Substitutions in an antibody Fv against a MoaD/ThiS family protein

The target is a MoaD/ThiS family protein from Chloroflexota.

Target sequence: MRPLMSITVEAGGSLKARIVPHLTLKDVPTVGQAIERLRLPPDVALIMLVNGRIAHWTTELQDGDVLQLLPTIGGGAISITTAR

Starting Fv, with VH and VL each numbered sequentially: VH: DVQLQESGPSLVKPSQTLSLTCSVTGDSISDDQWSWIRKFPGNRLEYMGYVPYDNPPVYNPSLKSRISITRDTSKNQYYLDLNSVTTEDTATYYCANRYADYWGQGTLVTVSA VL: DIVLTQSPATLSVTPGNSVSLSCRASQSVESFFHWYQQKSHESPRLLIKYASTLESGIPSRFRGRGRGTRFRLSINSVETEDFGMYFCQQDYGLILTFGGGTKLEIK

Predicted structure:
């Protein structure tokens, strides 16, 4: 039996309206997999942080990690559609 | 593919608790967020609430004191309890995932003396 | 609450003609906006997600447009299977809301 891994999602900006504070996700080994579970529109531009550090779609997640998602108005974010 | 099936009584008396079950097949209920939606006579749809993964349920404020949504992962089912019903709670009740991508077939519940 | 107002309430059309339906949101929902079809005695069926993305298996005669507060669903060359109710829906907030519906019926 594999131990469950669990992360916390912290949404910012307009995403706070649709993602509960401190949302727990289990068994999401990468940032990309966590984002797919959140069913975000393909054109949402995000800054993604894991434990306060810049992250990417392929960044691995570990038990207890905090994933922050911050929508942007401008550049410097990875689009969900381009990350695929 | 994921399938949802509502079950429970079709007739409930006023002041009683309406209790429904949603049975989920084709996916584990641990892998999504799950909701209840109802359709009143006259075609008005109301999102009643949802349970996000292992997080506490989120309820429509219009129902907050009367509604409970719970789940049982061992049975792959989740539940609706709506307390103190009146005839205004007569509706077709649907289970669905959080974002309403897929819906059950719906079950009509009539609240009548 | 985010209120969605659909117009018209009823739309009568001869098969082969094209139609457009409107939905207005009381505040911006960005692209967190979807269209559903419901035929008699069936469950709602997702047609268009994120305002403009066609759900798998939905015919290309359906097209959605809009962002923010104003949204439209178009059906090019209506077929007899298209008659029924159409609902808009937002998931911008935690609690989803639906429009009051547009009935598409044969003229």
């Amino acid at each position: 039996m594999r131990p469950l891994m669990s992360i916390t999602v912290e949404a910012g900006g307009s995403l706070k309206a649709r993602i509960v504070p401190h949302l727990t996700l289990k068994d999401v080994p990468t940032v990309g997999q966590a984002i797919e579970r959140l069913r975000l529109p393909p054109d949402v531009a995000l800054i993604m942080l894991v434990n306060g550090r810049i992250a990417h779609w392929t960044t691995e997640l570990q038990d207890g990690d905090v994933l922050q998602l911050l929508p942007t108005i401008g550049g410097g974010a990875i689009s969900i559609t381009t990350a695929r | 593919d994921v399938q949802l099936q509502e079950s429970g009584p079709s007739l409930v008396k006023p002041s009683q608790t309406l209790s429904l079950t949603c049975s989920v097949t084709g996916d584990s209920i641990s892998d999504d967020q799950w909701s209840w939606i109802r359709k009143f006579p006259g075609n008005r749809l109301e999102y009643m609430g949802y349970v996000p993964y292992d997080n506490p349920p989120v309820y429509n404020p219009s129902l907050k004191s009367r509604i409970s949504i719970t789940r049982d992962t061992s049975k792959n089912q989740y539940y609706l309890d709506l307390n103190s019903v009146t005839t205004e709670d007569t509706a077709t009740y649907y289970c669905a995932n959080r974002y309403a991508d897929y819906w059950g077939q719906g079950t009509l519940v009539t609240v009548s003396a | 609450d985010i209120v969605l107002t659909q117009s018209p309430a009823t739309l009568s059309v001869t098969p082969g003609n094209s139609v457009s339906l409107s939905c207005r949101a009381s505040q911006s929902v960005e692209s967190f906006f979807h269209w559903y079809q419901q035929k008699s005695h069936e469950s709602p069926r997702l047609l268009i997600k994120y305002a403009s993305t066609l759900e798998s298996g939905i015919p290309s005669r359906f097209r959605g447009r809009g962002r923010g507060t104003r949204f439209r669903l178009s059906i090019n060359s209506v077929e007899t299977e298209d008659f029924g109710m159409y609902f808009c829906q937002q998931d911008y907030g935690l609690i989803l809301t639906f429009g009051g519906g547009t009935k598409l019926e044969i003229k």

Nothing here is measured in the laboratory: all structures and effects on binding are computational predictions.

The first variant, VH Asn55Thr, scores below the starting design, which serves as the parent. In CDR-H2, Asn55 hydrogen bonds to the backbone of target His22 and Thr24 and packs against Leu23, where a target loop runs into a strand. Threonine only grazes this stretch, and a hydrogen bond from VH Tyr53 to the backbone of target Arg37 disappears too. The short, branched side chain probably cannot reach far enough to replace the amide. Asn55 stays.

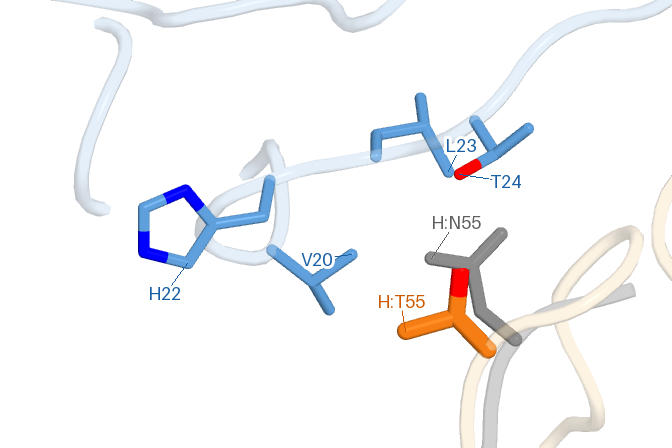
VH Asn55Thr beside target Val20, His22, Leu23 and Thr24, with the old side chain in gray, the new one in orange and target residues in blue. Dashes in these pictures mark polar contacts in a single prediction; the text follows the consensus of the predictions, so the two can differ.

Combining VH Tyr53Arg with VL Tyr92Asn gives a variant that scores about level with the parent. In CDR-H2, Tyr53 packs against target Leu23, Leu25 and Arg37 and bonds to the Arg37 backbone. Arginine gives this up and puts a positive charge close to that of Arg37. In CDR-L3, Asn92 trades packing on target Ala17 for a hydrogen bond to Arg18. Elsewhere, VL Phe32 gains contact with target Leu40, while VH Asp54 loses its salt bridge to target Lys26 and VL Leu94 its packing on Ala17. Gains and losses may cancel, but the two substitutions cannot be judged separately. Neither is kept.

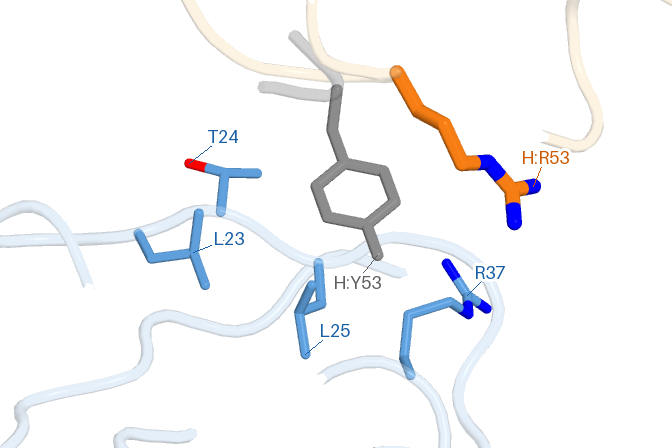
VH Tyr53Arg with target Leu23, Thr24, Leu25 and Arg37.

VL Glu30Arg, in CDR-L1, scores below the parent. Both glutamate and arginine hydrogen bond to target Ser14, so the contacts do not explain the drop. One possibility is that an added positive charge is unwelcome against a target surface that includes Arg18 and Arg39. The parent keeps Glu30.

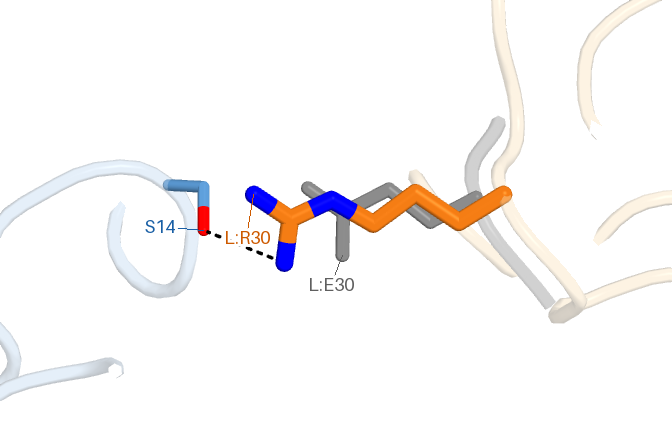
VL Glu30Arg with target Ser14.

With VH Asn55Met, the variant scores on a par with the parent. Methionine cannot make the asparagine's hydrogen bonds to the target backbone, but its long, flexible side chain packs against target Val20, Leu23 and Thr24. Nonpolar contact seems to compensate for the lost bonds, which suggests that reaching this surface matters more than the particular chemistry used. With no gain, Asn55 is retained.

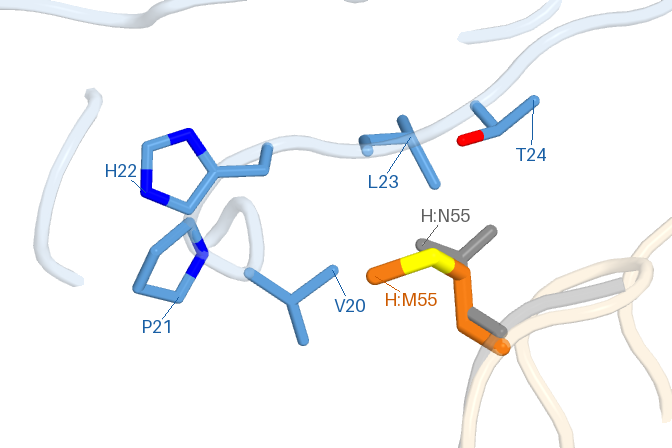
VH Asn55Met with target Val20, Pro21, His22, Leu23 and Thr24.

VL Tyr92Lys scores above the parent. The tyrosine packs on Ala17 in a target helix, whereas the lysine forms a backbone-to-backbone hydrogen bond with the adjacent Arg18. VH Tyr53 meanwhile loses its packing on target Leu23. Because the new bond uses main-chain atoms, it is no evidence of a charge interaction. Replacing the bulky ring with a flexible chain may instead let CDR-L3 settle more comfortably against the helix. This variant becomes the parent.

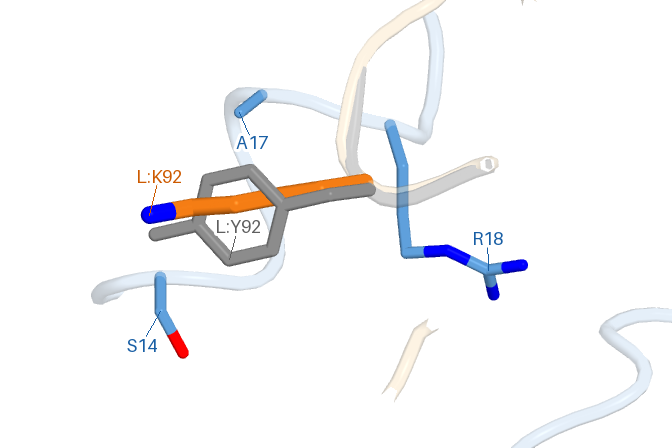
VL Tyr92Lys with target Ser14, Ala17 and Arg18.

A variant carrying VH Pro52His and VL Lys92Tyr scores far below the new parent. Pro52, in CDR-H2, packs on target Val20, while histidine makes only glancing contact with Thr24 and Leu25. Next to it, VH Tyr53 loses its packing on target Leu25 and Arg37, although VH Asp54 gains contact with Thr24. Restoring VL Tyr92 exchanges the backbone bond to target Arg18 for the old packing on Ala17. That reversal undoes a known gain, and losing the rigid proline may also reshape CDR-H2, but the share of each is uncertain. Both are discarded.

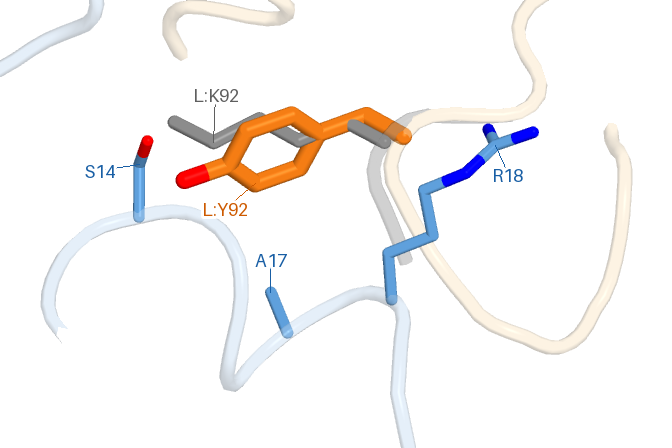
VL Lys92Tyr with target Ser14, Ala17 and Arg18.

VH Asn55Ser together with VL Tyr50Phe scores below the parent. Like threonine, serine only brushes the target from Val20 to Thr24, giving up the asparagine's packing and its hydrogen bond to the Thr24 backbone. In CDR-L2, Phe50 packs along the target loop from Arg39 to Pro42 but lacks the hydroxyl with which tyrosine bonds to the Arg39 backbone. New contacts from VH Tyr53 to target Leu23 and from VH Asp54 to Thr24 are not enough to make up the difference. Each substitution removes a hydrogen bond, so this pair alone cannot show which matters. The parent is unchanged.

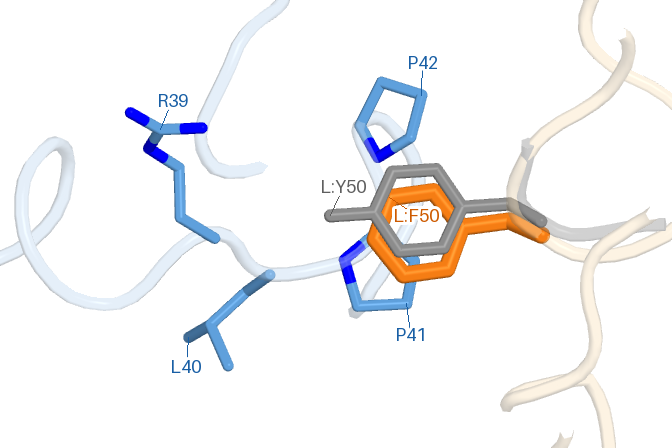
VL Tyr50Phe, in the variant that also carries VH Asn55Ser, with target Arg39, Leu40, Pro41 and Pro42.

On its own, VL Tyr50Phe scores about the same as the parent. The hydrogen bond to the target Arg39 backbone is again absent, but the ring still lies against Arg39, Leu40 and Pro41. The hydroxyl therefore appears dispensable as long as the ring covers this loop. The result also points to VH Asn55Ser as the likely cause of the previous drop, in line with the result for threonine. Tyr50 remains in the parent.

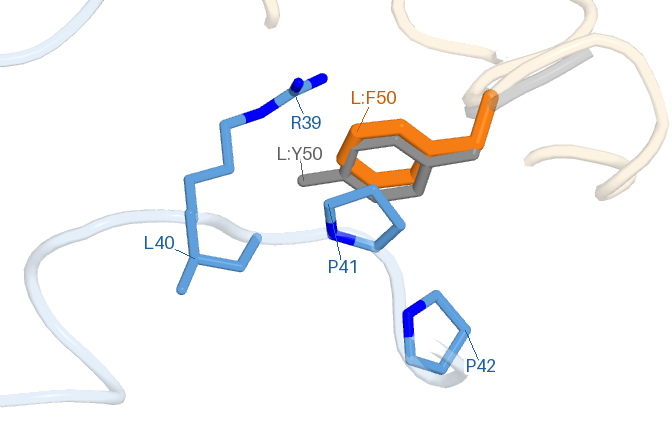
VL Tyr50Phe as a single substitution, with target Arg39, Leu40, Pro41 and Pro42.

In CDR-H1, VH Asp31Tyr scores above the parent. The aspartate forms a salt bridge with target Arg37, whereas the tyrosine packs on target Asp27 and hydrogen bonds to Arg37 through the backbone. The CDR-H2 contacts shift as well. VH Tyr53 moves from target Arg37 to Lys26, VH Asp54 shifts its packing from Lys26 to Thr24, and VH Asn55 shifts its packing from Thr24 to Val20. Giving up a salt bridge can evidently pay. The benefit may come from removing a negative charge near target Asp27, or from the rearrangement, rather than from the ring itself. Tyr31 is carried forward.

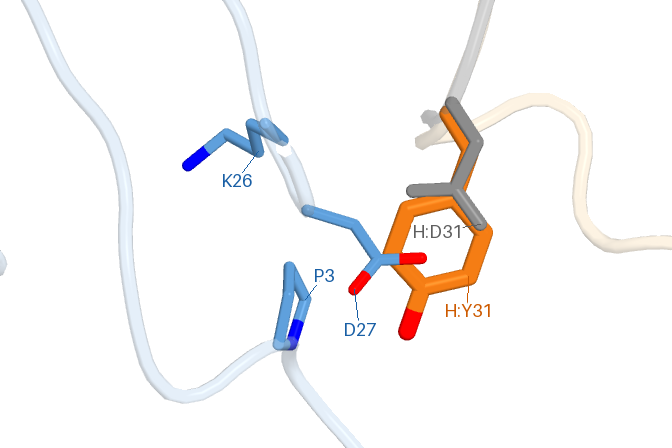
VH Asp31Tyr with target Pro3, Lys26 and Asp27, the old binder laid onto the new pose.

Pairing VH Pro52Thr with VL Lys92Phe yields a variant that scores far below the parent. In the current parent, Pro52 only grazes target Leu23, and Lys92 only grazes Ala17 and Arg18. Thr52 makes no lasting contact, Phe92 packs on Ala17 as tyrosine did, and VH Asn55 loses its packing on target Val20. These small changes hardly explain so large a drop. Both original residues may matter for loop shape, but this variant again combines loss of the proline with a ring at VL position 92, so the effects cannot be separated. Neither substitution is adopted.

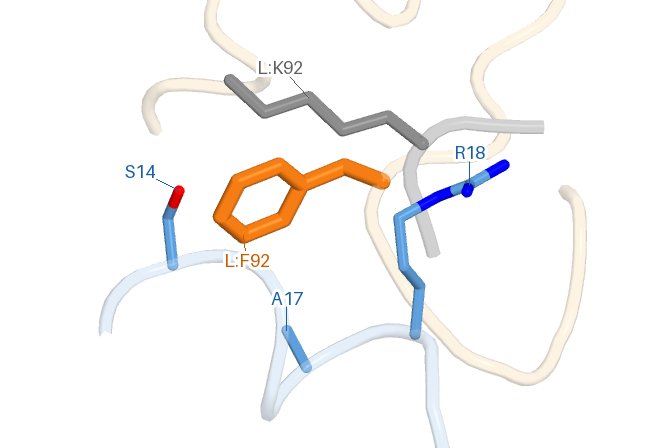
VL Lys92Phe with target Ser14, Ala17 and Arg18.

VH Asp54Met with VL Gly93Asn scores above the parent. Methionine keeps the aspartate's packing on target Thr24 but loses the salt bridge to Lys26. In CDR-L3, Asn93 has only the faint contact with target Ala17 and Arg18 that glycine had. No new contact accounts for the gain. Methionine may be easier to bury against the strand than a carboxylate, or asparagine may restrain a loop that glycine leaves flexible. Neither is tested alone, and both pass into the new parent.

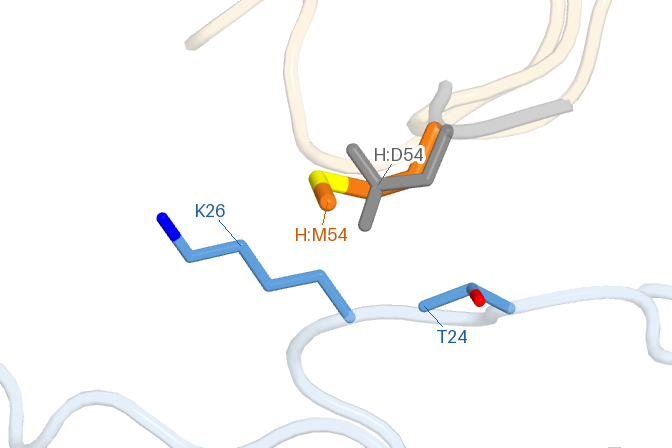
VH Asp54Met with target Thr24 and Lys26.

VH Tyr31Phe scores level with this parent. Here Tyr31 packs on target Arg2, Lys26 and Asp27 and has a backbone hydrogen bond with Arg37, and phenylalanine reproduces all of these contacts. As at VL position 50, the hydroxyl seems to add little. The parent keeps the tyrosine.

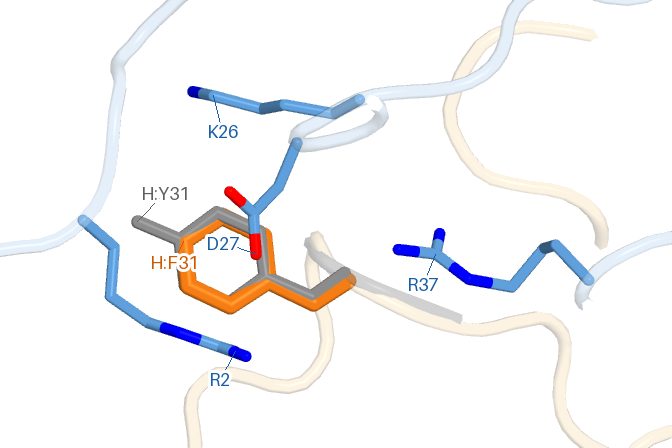
VH Tyr31Phe with target Arg2, Lys26, Asp27 and Arg37.

The combination of VL Phe32Glu and VL Lys92Leu scores far below the parent. The variant cannot be placed on the target with confidence, so its contacts are unknown. In the parent, Phe32 of CDR-L1 packs against target Arg18, Leu40, Pro41 and Val44, while Lys92 is only lightly engaged. Putting a carboxylate against this largely nonpolar patch is a plausible cause of the drop, though the leucine may contribute. Both substitutions are dropped.

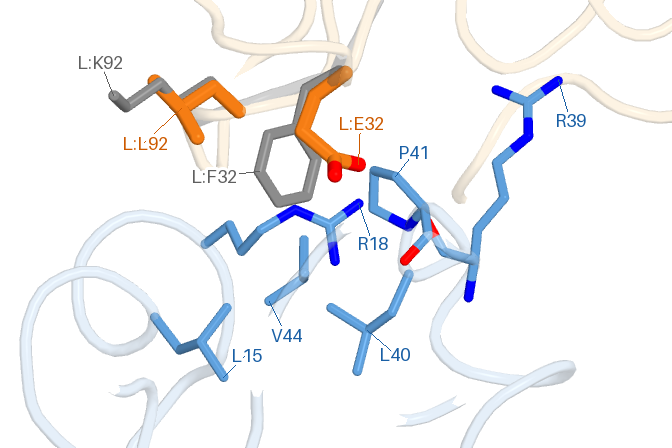
VL Phe32Glu and Lys92Leu with target Leu15, Arg18, Arg39, Leu40, Pro41 and Val44, the variant laid onto the parent's pose.

VH Tyr53Arg with VL Asp91Asn scores far below the parent, and its modelled position on the target is also unreliable. In the parent, Tyr53 packs on target Thr24 and Lys26. Asp91, in CDR-L3, forms salt bridges with both target Arg18 and Arg39, plus a backbone hydrogen bond with Arg18. Asparagine has nearly the same shape but no charge with which to balance the two arginines. Since Tyr53Arg was tolerated in an earlier pair, suspicion falls on Asp91Asn, although the parent has changed since then and arginine beside target Lys26 could also be costly. The parent stands.

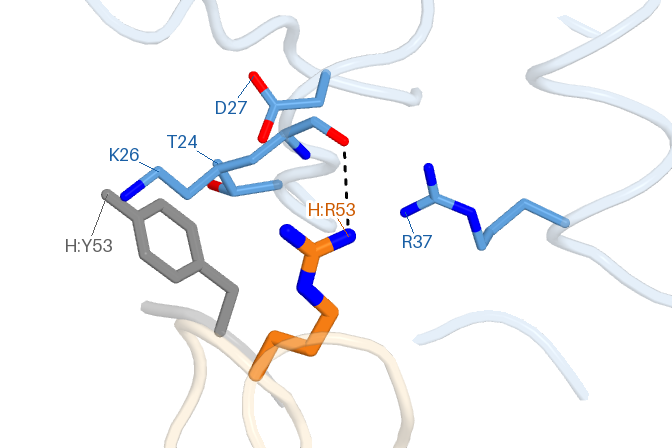
VH Tyr53Arg with target Thr24, Lys26, Asp27 and Arg37.

For VH Tyr31Pro, the variant scores about even with the parent. Proline packs only on target Lys26, giving up the contacts with Arg2 and Asp27 and the backbone bond with Arg37. VH Asp27 also loses its salt bridge to target Arg2, and VH Tyr99 its packing on target Arg18. The contacts do not explain why these losses cost so little. An aromatic ring is apparently not required here, which fits the idea that the earlier gain came from removing the aspartate. Tyr31 is retained.

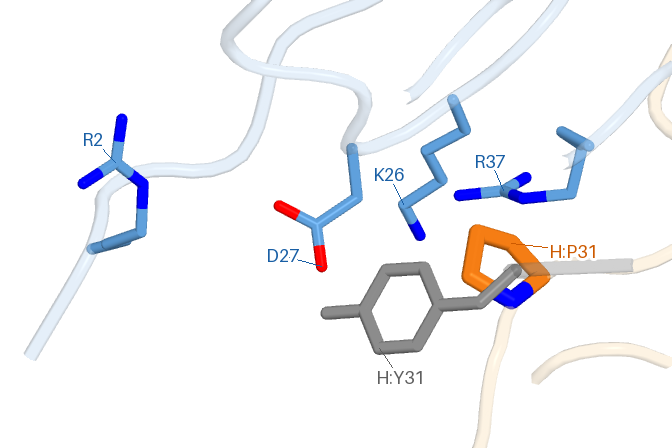
VH Tyr31Pro with target Arg2, Lys26, Asp27 and Arg37.

The best design overall carries VH Asp31Tyr and Asp54Met with VL Tyr92Lys and Gly93Asn. It scores far above the starting design, and its interface is predicted with confidence.

Final Fv: VH: DVQLQESGPSLVKPSQTLSLTCSVTGDSISYDQWSWIRKFPGNRLEYMGYVPYMNPPVYNPSLKSRISITRDTSKNQYYLDLNSVTTEDTATYYCANRYADYWGQGTLVTVSA VL: DIVLTQSPATLSVTPGNSVSLSCRASQSVESFFHWYQQKSHESPRLLIKYASTLESGIPSRFRGRGRGTRFRLSINSVETEDFGMYFCQQDKNLILTFGGGTKLEIK

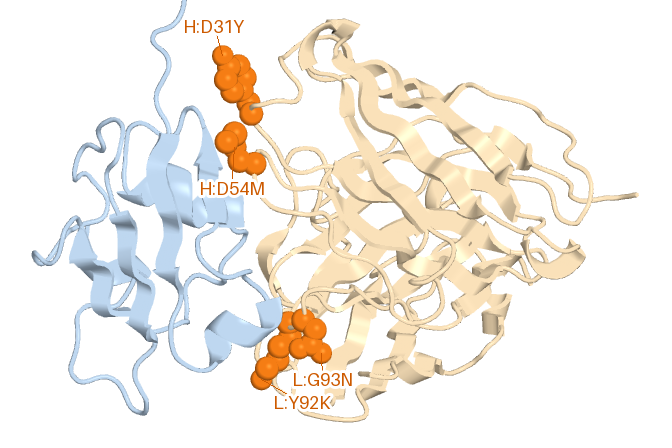
The whole final complex, with the target in pale blue, the binder in pale orange and the side chains that differ from the start as orange spheres.

The predictions favor a binder that engages target Arg18 and Arg39 and covers the nonpolar surface beside them. In the final model, VL Asp91 pairs with both arginines, VH Asp101 adds a salt bridge to Arg39, VH Tyr99 packs on both, and VH Arg98 bonds to the Arg18 backbone. VL Phe32 and Tyr50 lay aromatic rings over the target loop around Leu40 and Pro41, with phenylalanine serving equally well at position 50. VL Leu94 covers target Ala17 to Val20, and VL Arg67 pairs with target Asp43. Several of these residues are never varied, so their importance is inferred from contacts alone.

Along the target strand, the predictions favor a side chain at VH position 55 that reaches the surface, such as asparagine or methionine, over threonine or serine. VH position 31 does better uncharged than as aspartate, with tyrosine, phenylalanine and proline performing alike. Lysine is preferred to tyrosine at VL position 92, and VH Met54 and VL Asn93 are supported as a pair. The peripheral salt bridges to target Lys26 and Arg37 appear expendable. Arginine at VL position 30 is best avoided. So are replacing VH Pro52, putting a charge at VL position 32 and neutralizing VL Asp91, although these three cautions rest on variants with paired substitutions.